Target, a type II toxin-antitoxin system HicA family toxin from Actinomycetes: MPVLVMAPLTSATMGEQWPSLRGRRMRAILERLCGDPVRREGSHCTFRSPKTGELFTFAYHDNREIRGHMVRRILVVDVGLKTEEARREAR

Starting nanobody (VHH): QVQLQESGGGLVQAGGSLRVSCAASGRDADLVVMAWFRQAPGKEREFLAAMASVDIEHYGDSVRGRFTISRDYAKNSVDLQLDGLRPEDTAVYYCAAQWRYRNPEEEKLYDYWGQGTQVTVSS

Modelled complex:
């Protein structure tokens, strides 16, 4: 099966190719893109997606790292950025 | 420091169409929202349309269905297609931008403004 071996598994969309971010950095990105949180409770911030209008909750500690696959999911799925835009934000 | 420059204004007959464009330039012109407002003589500035970086379109009620906003992120520009123009659409059309997302209809929340381009619709 050498011919098709590897294109679909490029995993460009997999979290392993995305940087981890500190919670403080992720919160700053979300506040820039989504505005002020609609609710803050301890380590949880709730934002409104600018794309869908739906609420999503981000749990963080300022110094805790958020793994790259979760960074991708939050930015692409919850916020609604295209993958290229999400990569730029996460750098 | 971001500068916004509008273009494409002019004189058009009623029922006609016009496309106004806005280009953003300057250091760190990573704008989250770009929008269009207008101001007719003697009236307050009116929100027309906005586009956020996530392709969310917002339209003012008075122009929904007649105006179409589009954004070119590679060119760092935003356009407004004005269709079905009427004499009451005569105004100075202003480009505005936010570097972070806030209520797009609230003019006082915009960080940057262009100088405006005149659109005149004749009978």
């Amino acid at each position: 099966m050498p011919v098709l071996v590897m294109a679909p598994l490029t995993s460009a969309t997999m979290g392993e190719q995305w940087p981890s971010l500190r919670g403080r950095r992720m919160r700053a990105i979300l506040e820039r893109l989504c505005g002020d949180p609609v609710r803050r409770e301890g380590s949880h911030c709730t934002f409104r997606s600018p794309k869908t209008g739906e609420l999503f909750t981000f749990a963080y500690h300022d110094n805790r790292e958020i793994r790259g696959h979760m960074v991708r999911r939050i930015l692409v799925v919850d916020v609604g950025l295209k993958t290229e835009e999400a990569r730029r934000e996460a750098r | 420091q971001v500068q916004l420059q509008e273009s494409g204004g002019g004189l058009v007959q009623a029922g006609g169409s016009l496309r106004v464009s806005c280009a953003a330039s300057g250091r760190d012109a990573d704008l989250v929202v770009m929008a269009w407002f207008r101001q007719a003589p003697g009236k307050e500035r009116e929100f027309l349309a906005a586009m956020a970086s996530v392709d969310i379109e917002h339209y003012g009620d008075s122009v929904r269905g007649r105006f179409t906003i589009s954004r070119d992120y590679a060119k760092n520009s935003v356009d407004l297609q004005l269709d079905g123009l009427r004499p009451e659409d005569t105004a100075v059309y202003y480009c505005a931008a936010q570097w972070r997302y806030r209520n797009p209809e609230e003019e006082k929340l915009y960080d940057y403004w262009g100088q405006g381009t005149q659109v005149t619709v004749s009978s």

The site combined helical target residues (Glu31 to Cys34, Val79, Glu85, Arg88 and Glu89) with loop residues (Gly35, Asp36, Pro50, Lys51, Gly80 and Leu81). The starting binder's CDR1 and CDR3 converged on target Arg32, while its CDR2 lay against Pro50, Lys51 and Leu81.

All structures and effects on binding here are a model's predictions, and none was measured. Each trial was compared with the parent, the best design up to that point. Swaps always name binder residues, numbered sequentially along the chain rather than by an antibody scheme.

## Trial 1: position 101

Swapping Tyr101 to Leu in CDR3 was computed to be unfavorable. The tyrosine had made a backbone-to-backbone hydrogen bond with target Arg32 and rested against Leu33, Cys34 and Pro50. The variant could not be placed reliably on the target. Leucine offers less surface than an aromatic ring, which may have mattered in this parent.

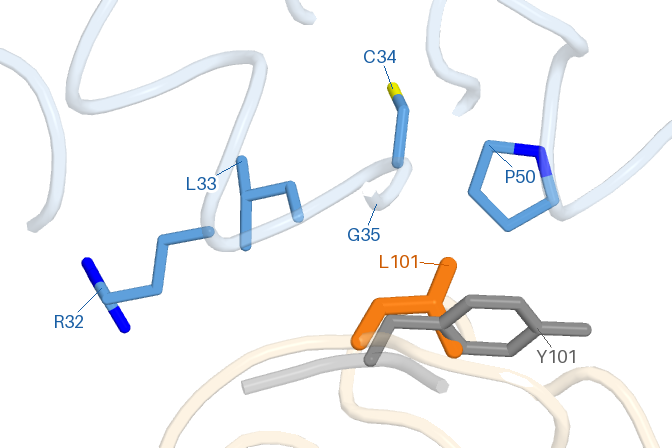
Tyr101 to Leu near target Arg32, Leu33, Cys34 and Pro50, with the old side chain gray, the new one orange and target residues blue. These views use one predicted model apiece and draw its polar contacts as dashes; some don't hold up in repeat predictions, and the text doesn't count them.

## Trial 2: position 100

Arg100 to Asn, also in CDR3, was computed to be unfavorable. The arginine had lain along target Arg32 and formed a salt bridge with Asp36. Asparagine is short and neutral, so it cannot supply that charge pairing, a likely reason why no dependable binding mode emerged.

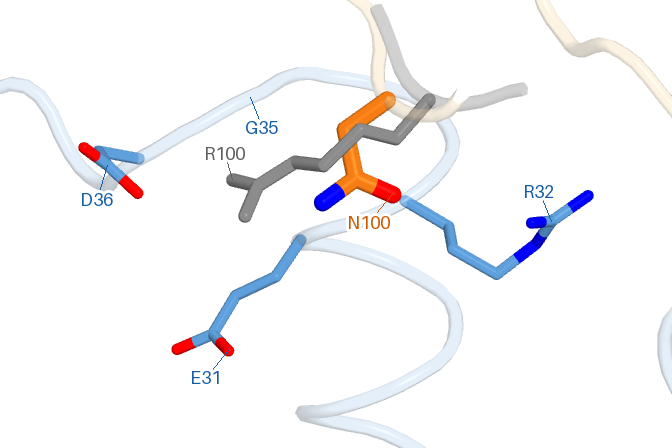
Arg100 to Asn, with target Glu31, Arg32 and Asp36.

## Trial 3: position 100

Changing Arg100 to Lys was computed to be neutral, and the parent stayed. Lysine kept the salt bridge to target Asp36 and the contact with Arg32, and also touched Glu31. A long, positively charged side chain seemed sufficient, even without arginine's guanidinium group.

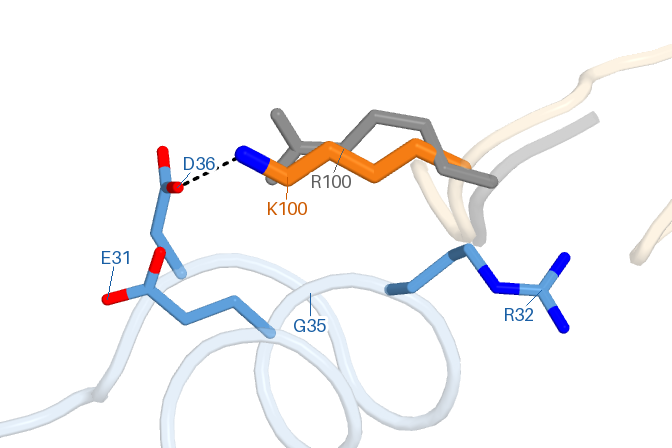
Arg100 to Lys beside target Glu31, Arg32 and Asp36.

## Trial 4: position 53

The CDR2 swap Ser53 to Ile was computed to be favorable, and it was carried forward. Serine had only grazed target Leu33, Leu81 and Glu85. Isoleucine grazed these and Glu89, while binder Tyr101 lost its contact with Leu33. A larger nonpolar side chain plausibly suited the neighboring leucines, though such faint contacts explain little of the gain.

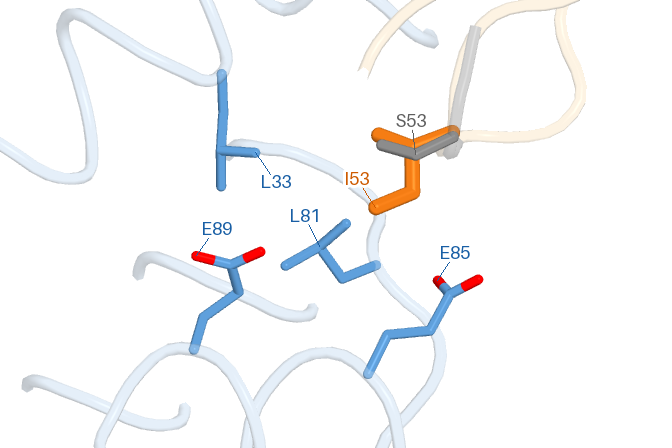
Ser53 to Ile, facing target Leu33, Leu81, Glu85 and Glu89.

## Trial 5: position 55

Replacing Asp55 with Trp in CDR2 was computed to be unfavorable. The aspartate's salt bridge with target Lys82 gave way to packing against Lys82 and Glu85, with a hydrogen bond to Glu85. Elsewhere, binder Asp30 gained a salt bridge to target Arg32. The added contacts do not account for the decline, but a bulky ring may have been a poor match for this charged patch.

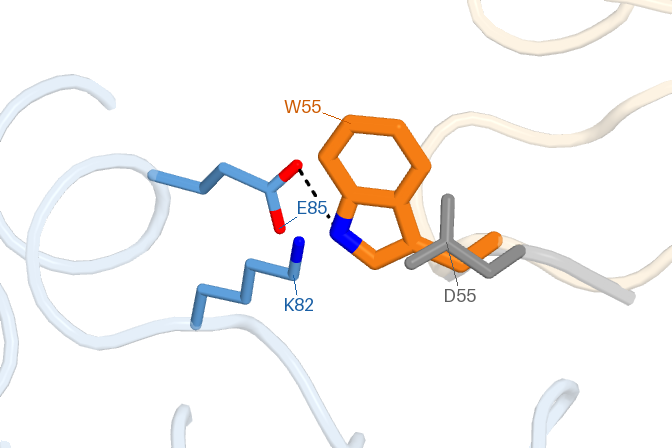
Asp55 to Trp next to target Lys82 and Glu85.

## Trial 6: position 100

Arg100 to Ile was computed to be strongly unfavorable. Where arginine had paired with target Asp36 and leaned on Arg32, the variant yielded no trustworthy complex. Like asparagine, isoleucine lacks both reach and positive charge, and its greater hydrophobicity apparently offered no substitute.

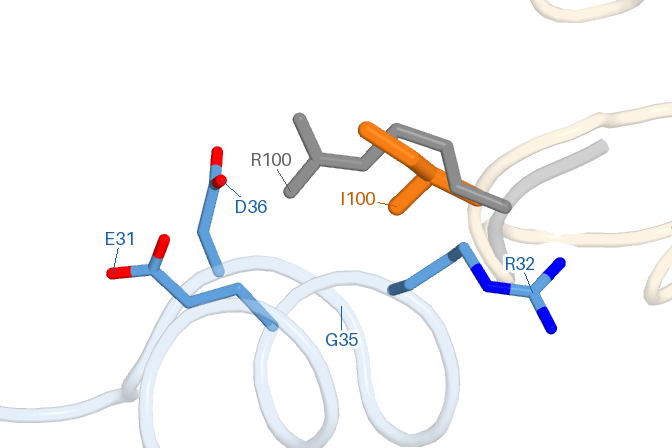
Arg100 to Ile, shown with target Glu31, Arg32 and Asp36.

## Trial 7: positions 56 and 101

Together, Ile56 to Tyr in CDR2 and Tyr101 to Gly were computed to be strongly unfavorable. Ile56 had rested on target Lys51, and Tyr101 had covered Cys34 and Pro50 while bonding to the Arg32 backbone. The variant's placement was too uncertain to read contacts from. Glycine removes a packing surface and loosens the backbone, and tyrosine could have crowded the target's Lys51 loop, but the two effects could not be separated.

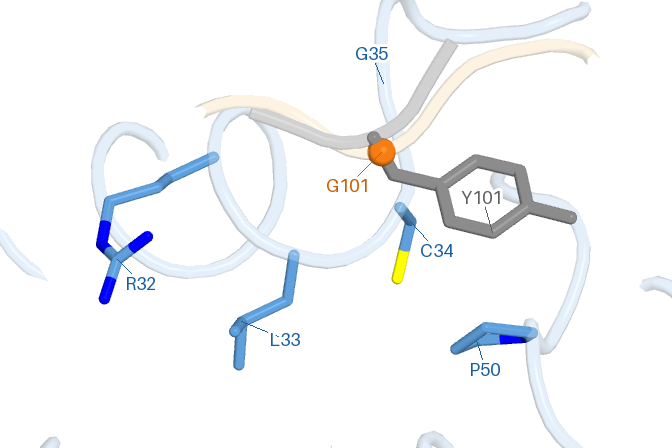
Tyr101 to Gly, one of the paired swaps, near target Arg32, Cys34 and Pro50.

## Trial 8: position 32

In CDR1, Val32 to Gly was computed to be unfavorable. Valine had pressed against target Arg32, which glycine scarcely reached, and the binder shifted. Binder Asp30 traded its backbone hydrogen bond to that arginine for packing, Arg100 stopped packing against it, and Asp55 lost its salt bridge to target Lys82. New contacts from binder Val54 to target Leu33 and from Trp99 to Glu31 did not compensate. The valine probably helped seat the loops around the target's arginine.

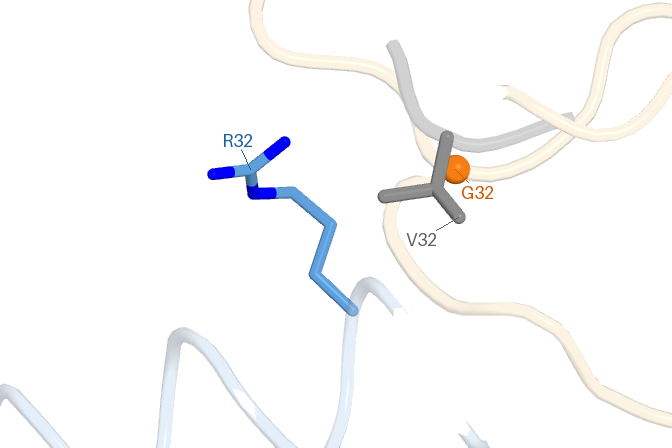
Val32 to Gly near target Arg32, with the old binder laid onto the new pose.

## Trial 9: positions 56 and 99

Pairing Ile56 to Thr with Trp99 to Gly in CDR3 was computed to make little difference, so neither was kept. Threonine exchanged the contact with target Lys51 for a hydrogen bond to the Pro50 backbone. Glycine lost the ring's packing against target Arg32 but preserved the backbone hydrogen bond to it. Position 99 may therefore have contributed mainly through its backbone, although a gain from one swap could have masked a loss from the other.

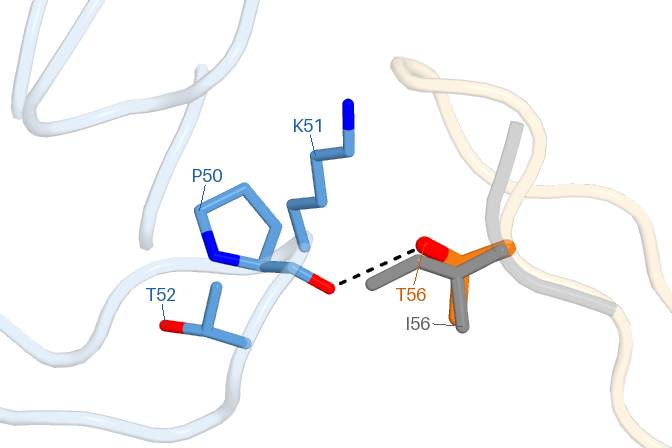
Ile56 to Thr, one of the paired swaps, beside target Pro50, Lys51 and Thr52.

## Trial 10: positions 53 and 100

The combination of Ile53 to Val and Arg100 to Leu was computed to be strongly unfavorable, and the model found no convincing placement. The parent had light contacts from Ile53 around target Leu81, and the salt bridge from Arg100 to target Asp36. Losing that charge would fit the asparagine and isoleucine results, but the smaller residue at 53 may also have contributed.

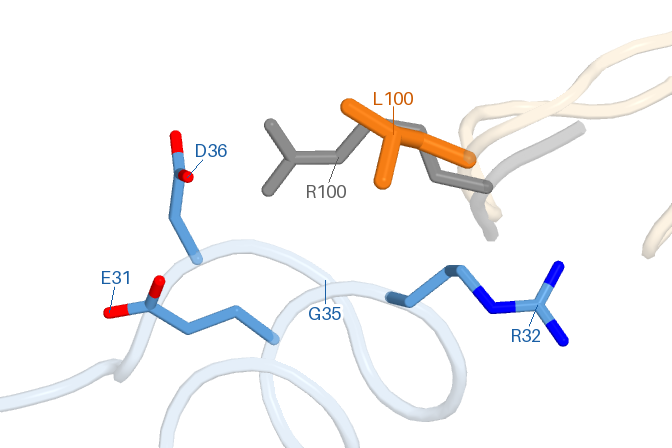
Arg100 to Leu, one of the paired swaps, with target Glu31, Arg32 and Asp36.

## Trial 11: position 32

Val32 to Asp was computed to be strongly unfavorable. Valine's contact with target Arg32 was replaced by no interaction that could be trusted, since the whole pose became uncertain. An acid beside an arginine might look attractive, but a carboxylate is costly to bury. Taken with the glycine result, this suggested that the position needed nonpolar packing.

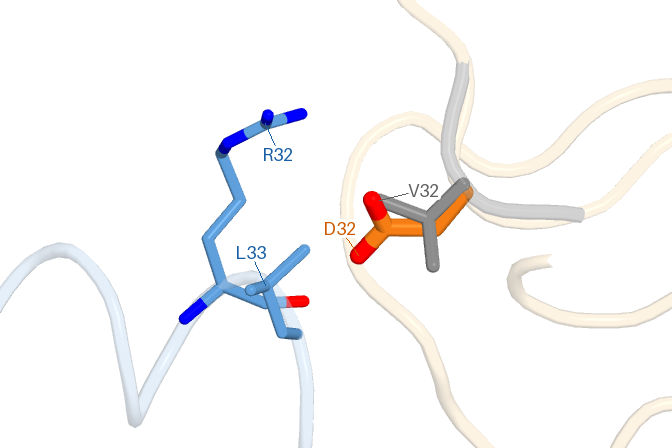
Val32 to Asp near target Arg32 and Leu33, with the variant laid onto the earlier design's pose.

## Trial 12: position 100

Arg100 to Lys, now in the parent carrying Ile53, was computed to be neutral again. Lysine held the salt bridge to target Asp36 and the contact with Arg32, and reached Glu31 as before. Either basic residue appeared to serve, and arginine remained.

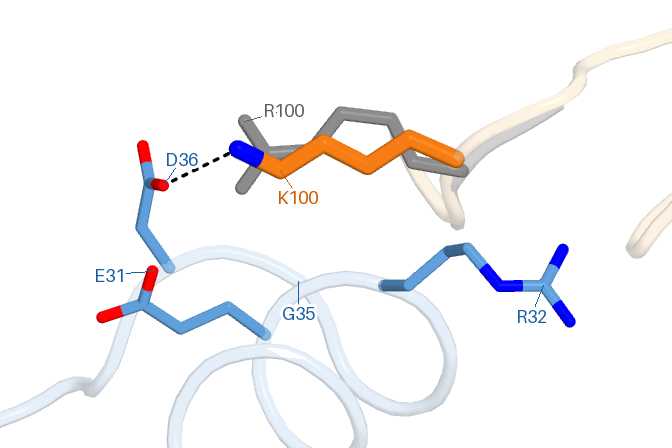
Arg100 to Lys alongside target Glu31, Arg32 and Asp36.

## Trial 13: position 30

Reversing a CDR1 charge with Asp30 to Arg was computed to be favorable, and this variant became the parent. The backbone hydrogen bond to target Arg32 survived, and the longer side chain added a salt bridge to target Glu89. It also brought a positive charge close to Arg32, but the new pairing seems to have outweighed that repulsion.

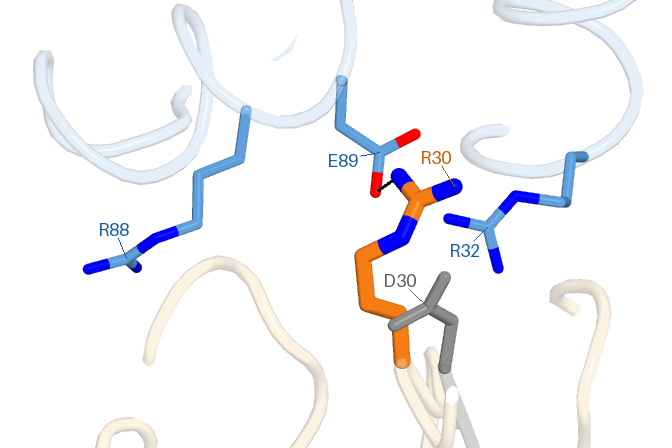
Asp30 to Arg among target Arg32, Arg88 and Glu89.

## Trial 14: position 56

Trimming Ile56 to Val was computed to be favorable, and the swap was kept. Both residues sat against target Lys51, so the contacts do not explain the improvement. Valine keeps the branched shape with one carbon fewer and may simply have fitted that loop more easily.

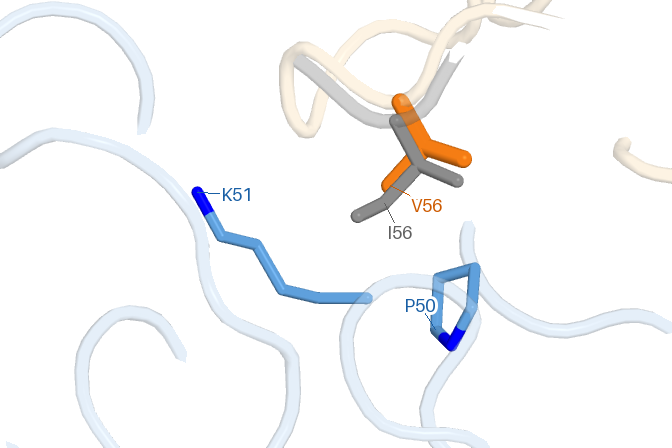
Val in place of Ile56, by target Pro50 and Lys51.

## Trial 15: position 54

For Val54 to His in CDR2, the computed effect was neutral, leaving the parent unchanged. Valine had nestled among target Pro50, Lys51, Val79, Gly80 and Leu81. Histidine gave up Val79 and Gly80, but hydrogen-bonded to the backbone of target Leu33 and, through its own backbone, to Lys51. Binder Val32 also lost contact with Leu33. The polar gains may have roughly balanced the lost packing.

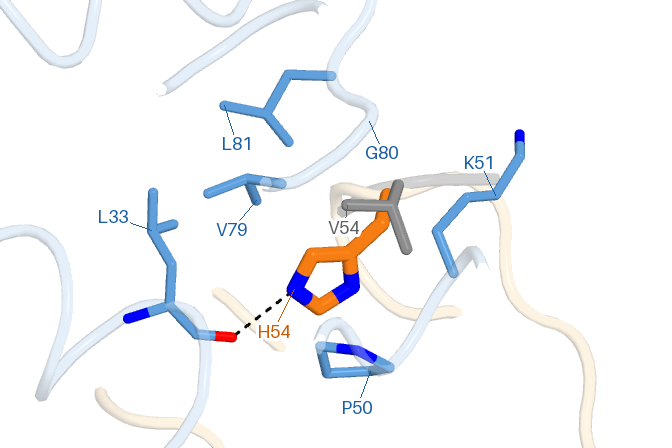
Val54 to His amid target Leu33, Pro50, Lys51, Val79, Gly80 and Leu81.

## Trial 16: positions 53 and 100

Ile53 to Ser together with Arg100 to Lys was computed to be strongly unfavorable. In this parent Ile53 had settled against target Leu81, whereas serine only brushed Leu81 and Glu85. Lysine kept the salt bridge to target Asp36. Elsewhere, binder Asp55 came close to the like-charged target Glu85, and binder Arg30 lost contact with Arg88. Since lysine alone had been neutral in earlier parents and Ile53 had been favorable, the return to serine was the likelier cause.

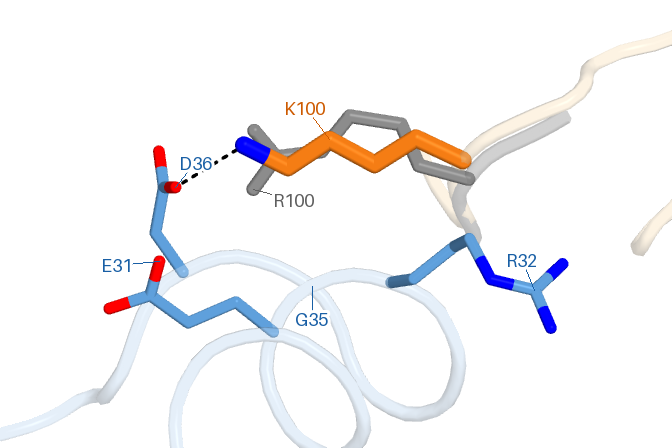
Arg100 to Lys, one of the paired swaps, near target Glu31, Arg32 and Asp36.

## Trial 17: position 99

Exchanging Trp99 for Phe was computed to change little, and tryptophan stayed. The smaller ring still lay against target Arg32, and the backbone hydrogen bond to that residue remained. As with the earlier glycine variant, this suggested that the exact side chain was of limited importance.

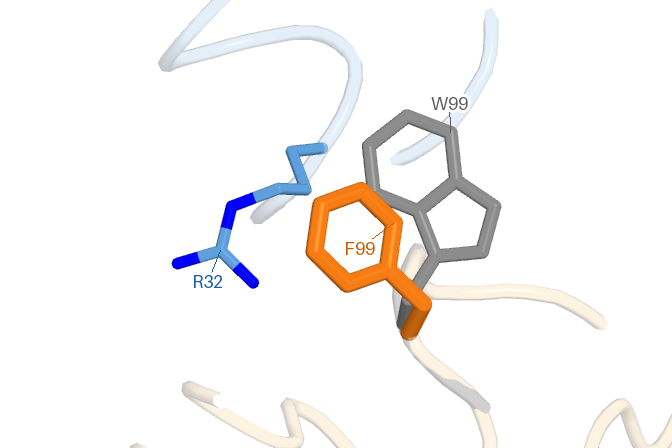
Trp99 to Phe against target Arg32.

## Trial 18: positions 55 and 101

Asp55 to Gly combined with Tyr101 to Leu was computed to be favorable, and both entered the parent. Glycine gave up the salt bridge to target Lys82 and made no lasting target contact. Leucine kept the backbone hydrogen bond with target Arg32 and the contact with Cys34, and packed against Leu33 instead of Pro50.

The same leucine swap had been unfavorable in the starting design, so its effect appeared to depend on Gly55 or the other intervening changes. Glycine may have relaxed CDR2 or removed an acid from the vicinity of target Glu85. Neither swap was tried alone in this parent, so the credit belonged to the pair.

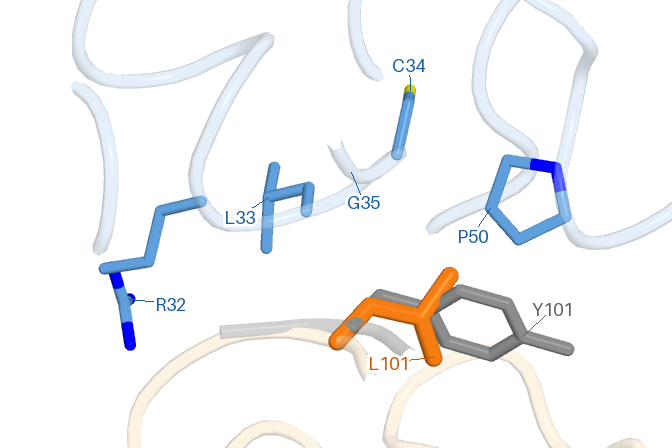
Tyr101 to Leu, one of the paired swaps, with target Arg32, Leu33, Cys34 and Pro50.

## Trial 19: position 29

Ala29 to Ser in CDR1 was computed to be neutral and was not kept. Neither residue made steady contact with the target, so the added hydroxyl presumably had no partner there.

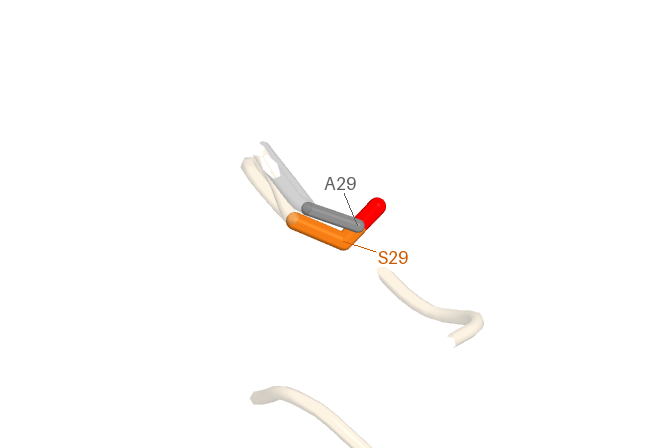
Ala29 to Ser, with no target residue close enough to be drawn.

## The final design

The best design overall came from trial 18 and carried Asp30 to Arg, Ser53 to Ile, Asp55 to Gly, Ile56 to Val and Tyr101 to Leu. It was computed to be far more favorable than the start, with a confidently predicted interface. Binder framework residue Tyr73 also took part, lying against target Glu85 and hydrogen-bonding through its backbone to Arg88.

Final sequence: QVQLQESGGGLVQAGGSLRVSCAASGRDARLVVMAWFRQAPGKEREFLAAMAIVGVEHYGDSVRGRFTISRDYAKNSVDLQLDGLRPEDTAVYYCAAQWRLRNPEEEKLYDYWGQGTQVTVSS

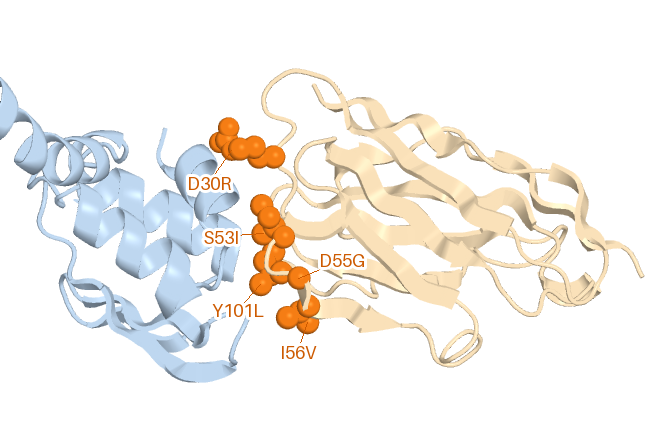
The whole final complex, with the target pale blue, the binder pale orange and the side chains that differ from the start as orange spheres.

## What the predictions favor

The predictions favor a binder that surrounds target Arg32, with backbone hydrogen bonds from positions 30, 99 and 101 and nonpolar packing from binder Val32. They also favor positive charges on either side: Arg or Lys at 100 for target Asp36, and Arg at 30 for target Glu89.

On the nonpolar surface, they favor Ile at 53 against target Leu81, Val or His at 54 between the Pro50 and Leu81 loops, and a compact Val at 56 by Lys51. Leu at 101 suited target Leu33 and Cys34 in the later design with Gly55, where the salt bridge to target Lys82 was dispensable. Position 99 accepted either aromatic residue, and position 29 either alanine or serine.

The predictions argue against uncharged residues at 100, Gly or Asp at 32, a return to Ser at 53, Trp at 55, and the combination of Tyr56 with Gly101.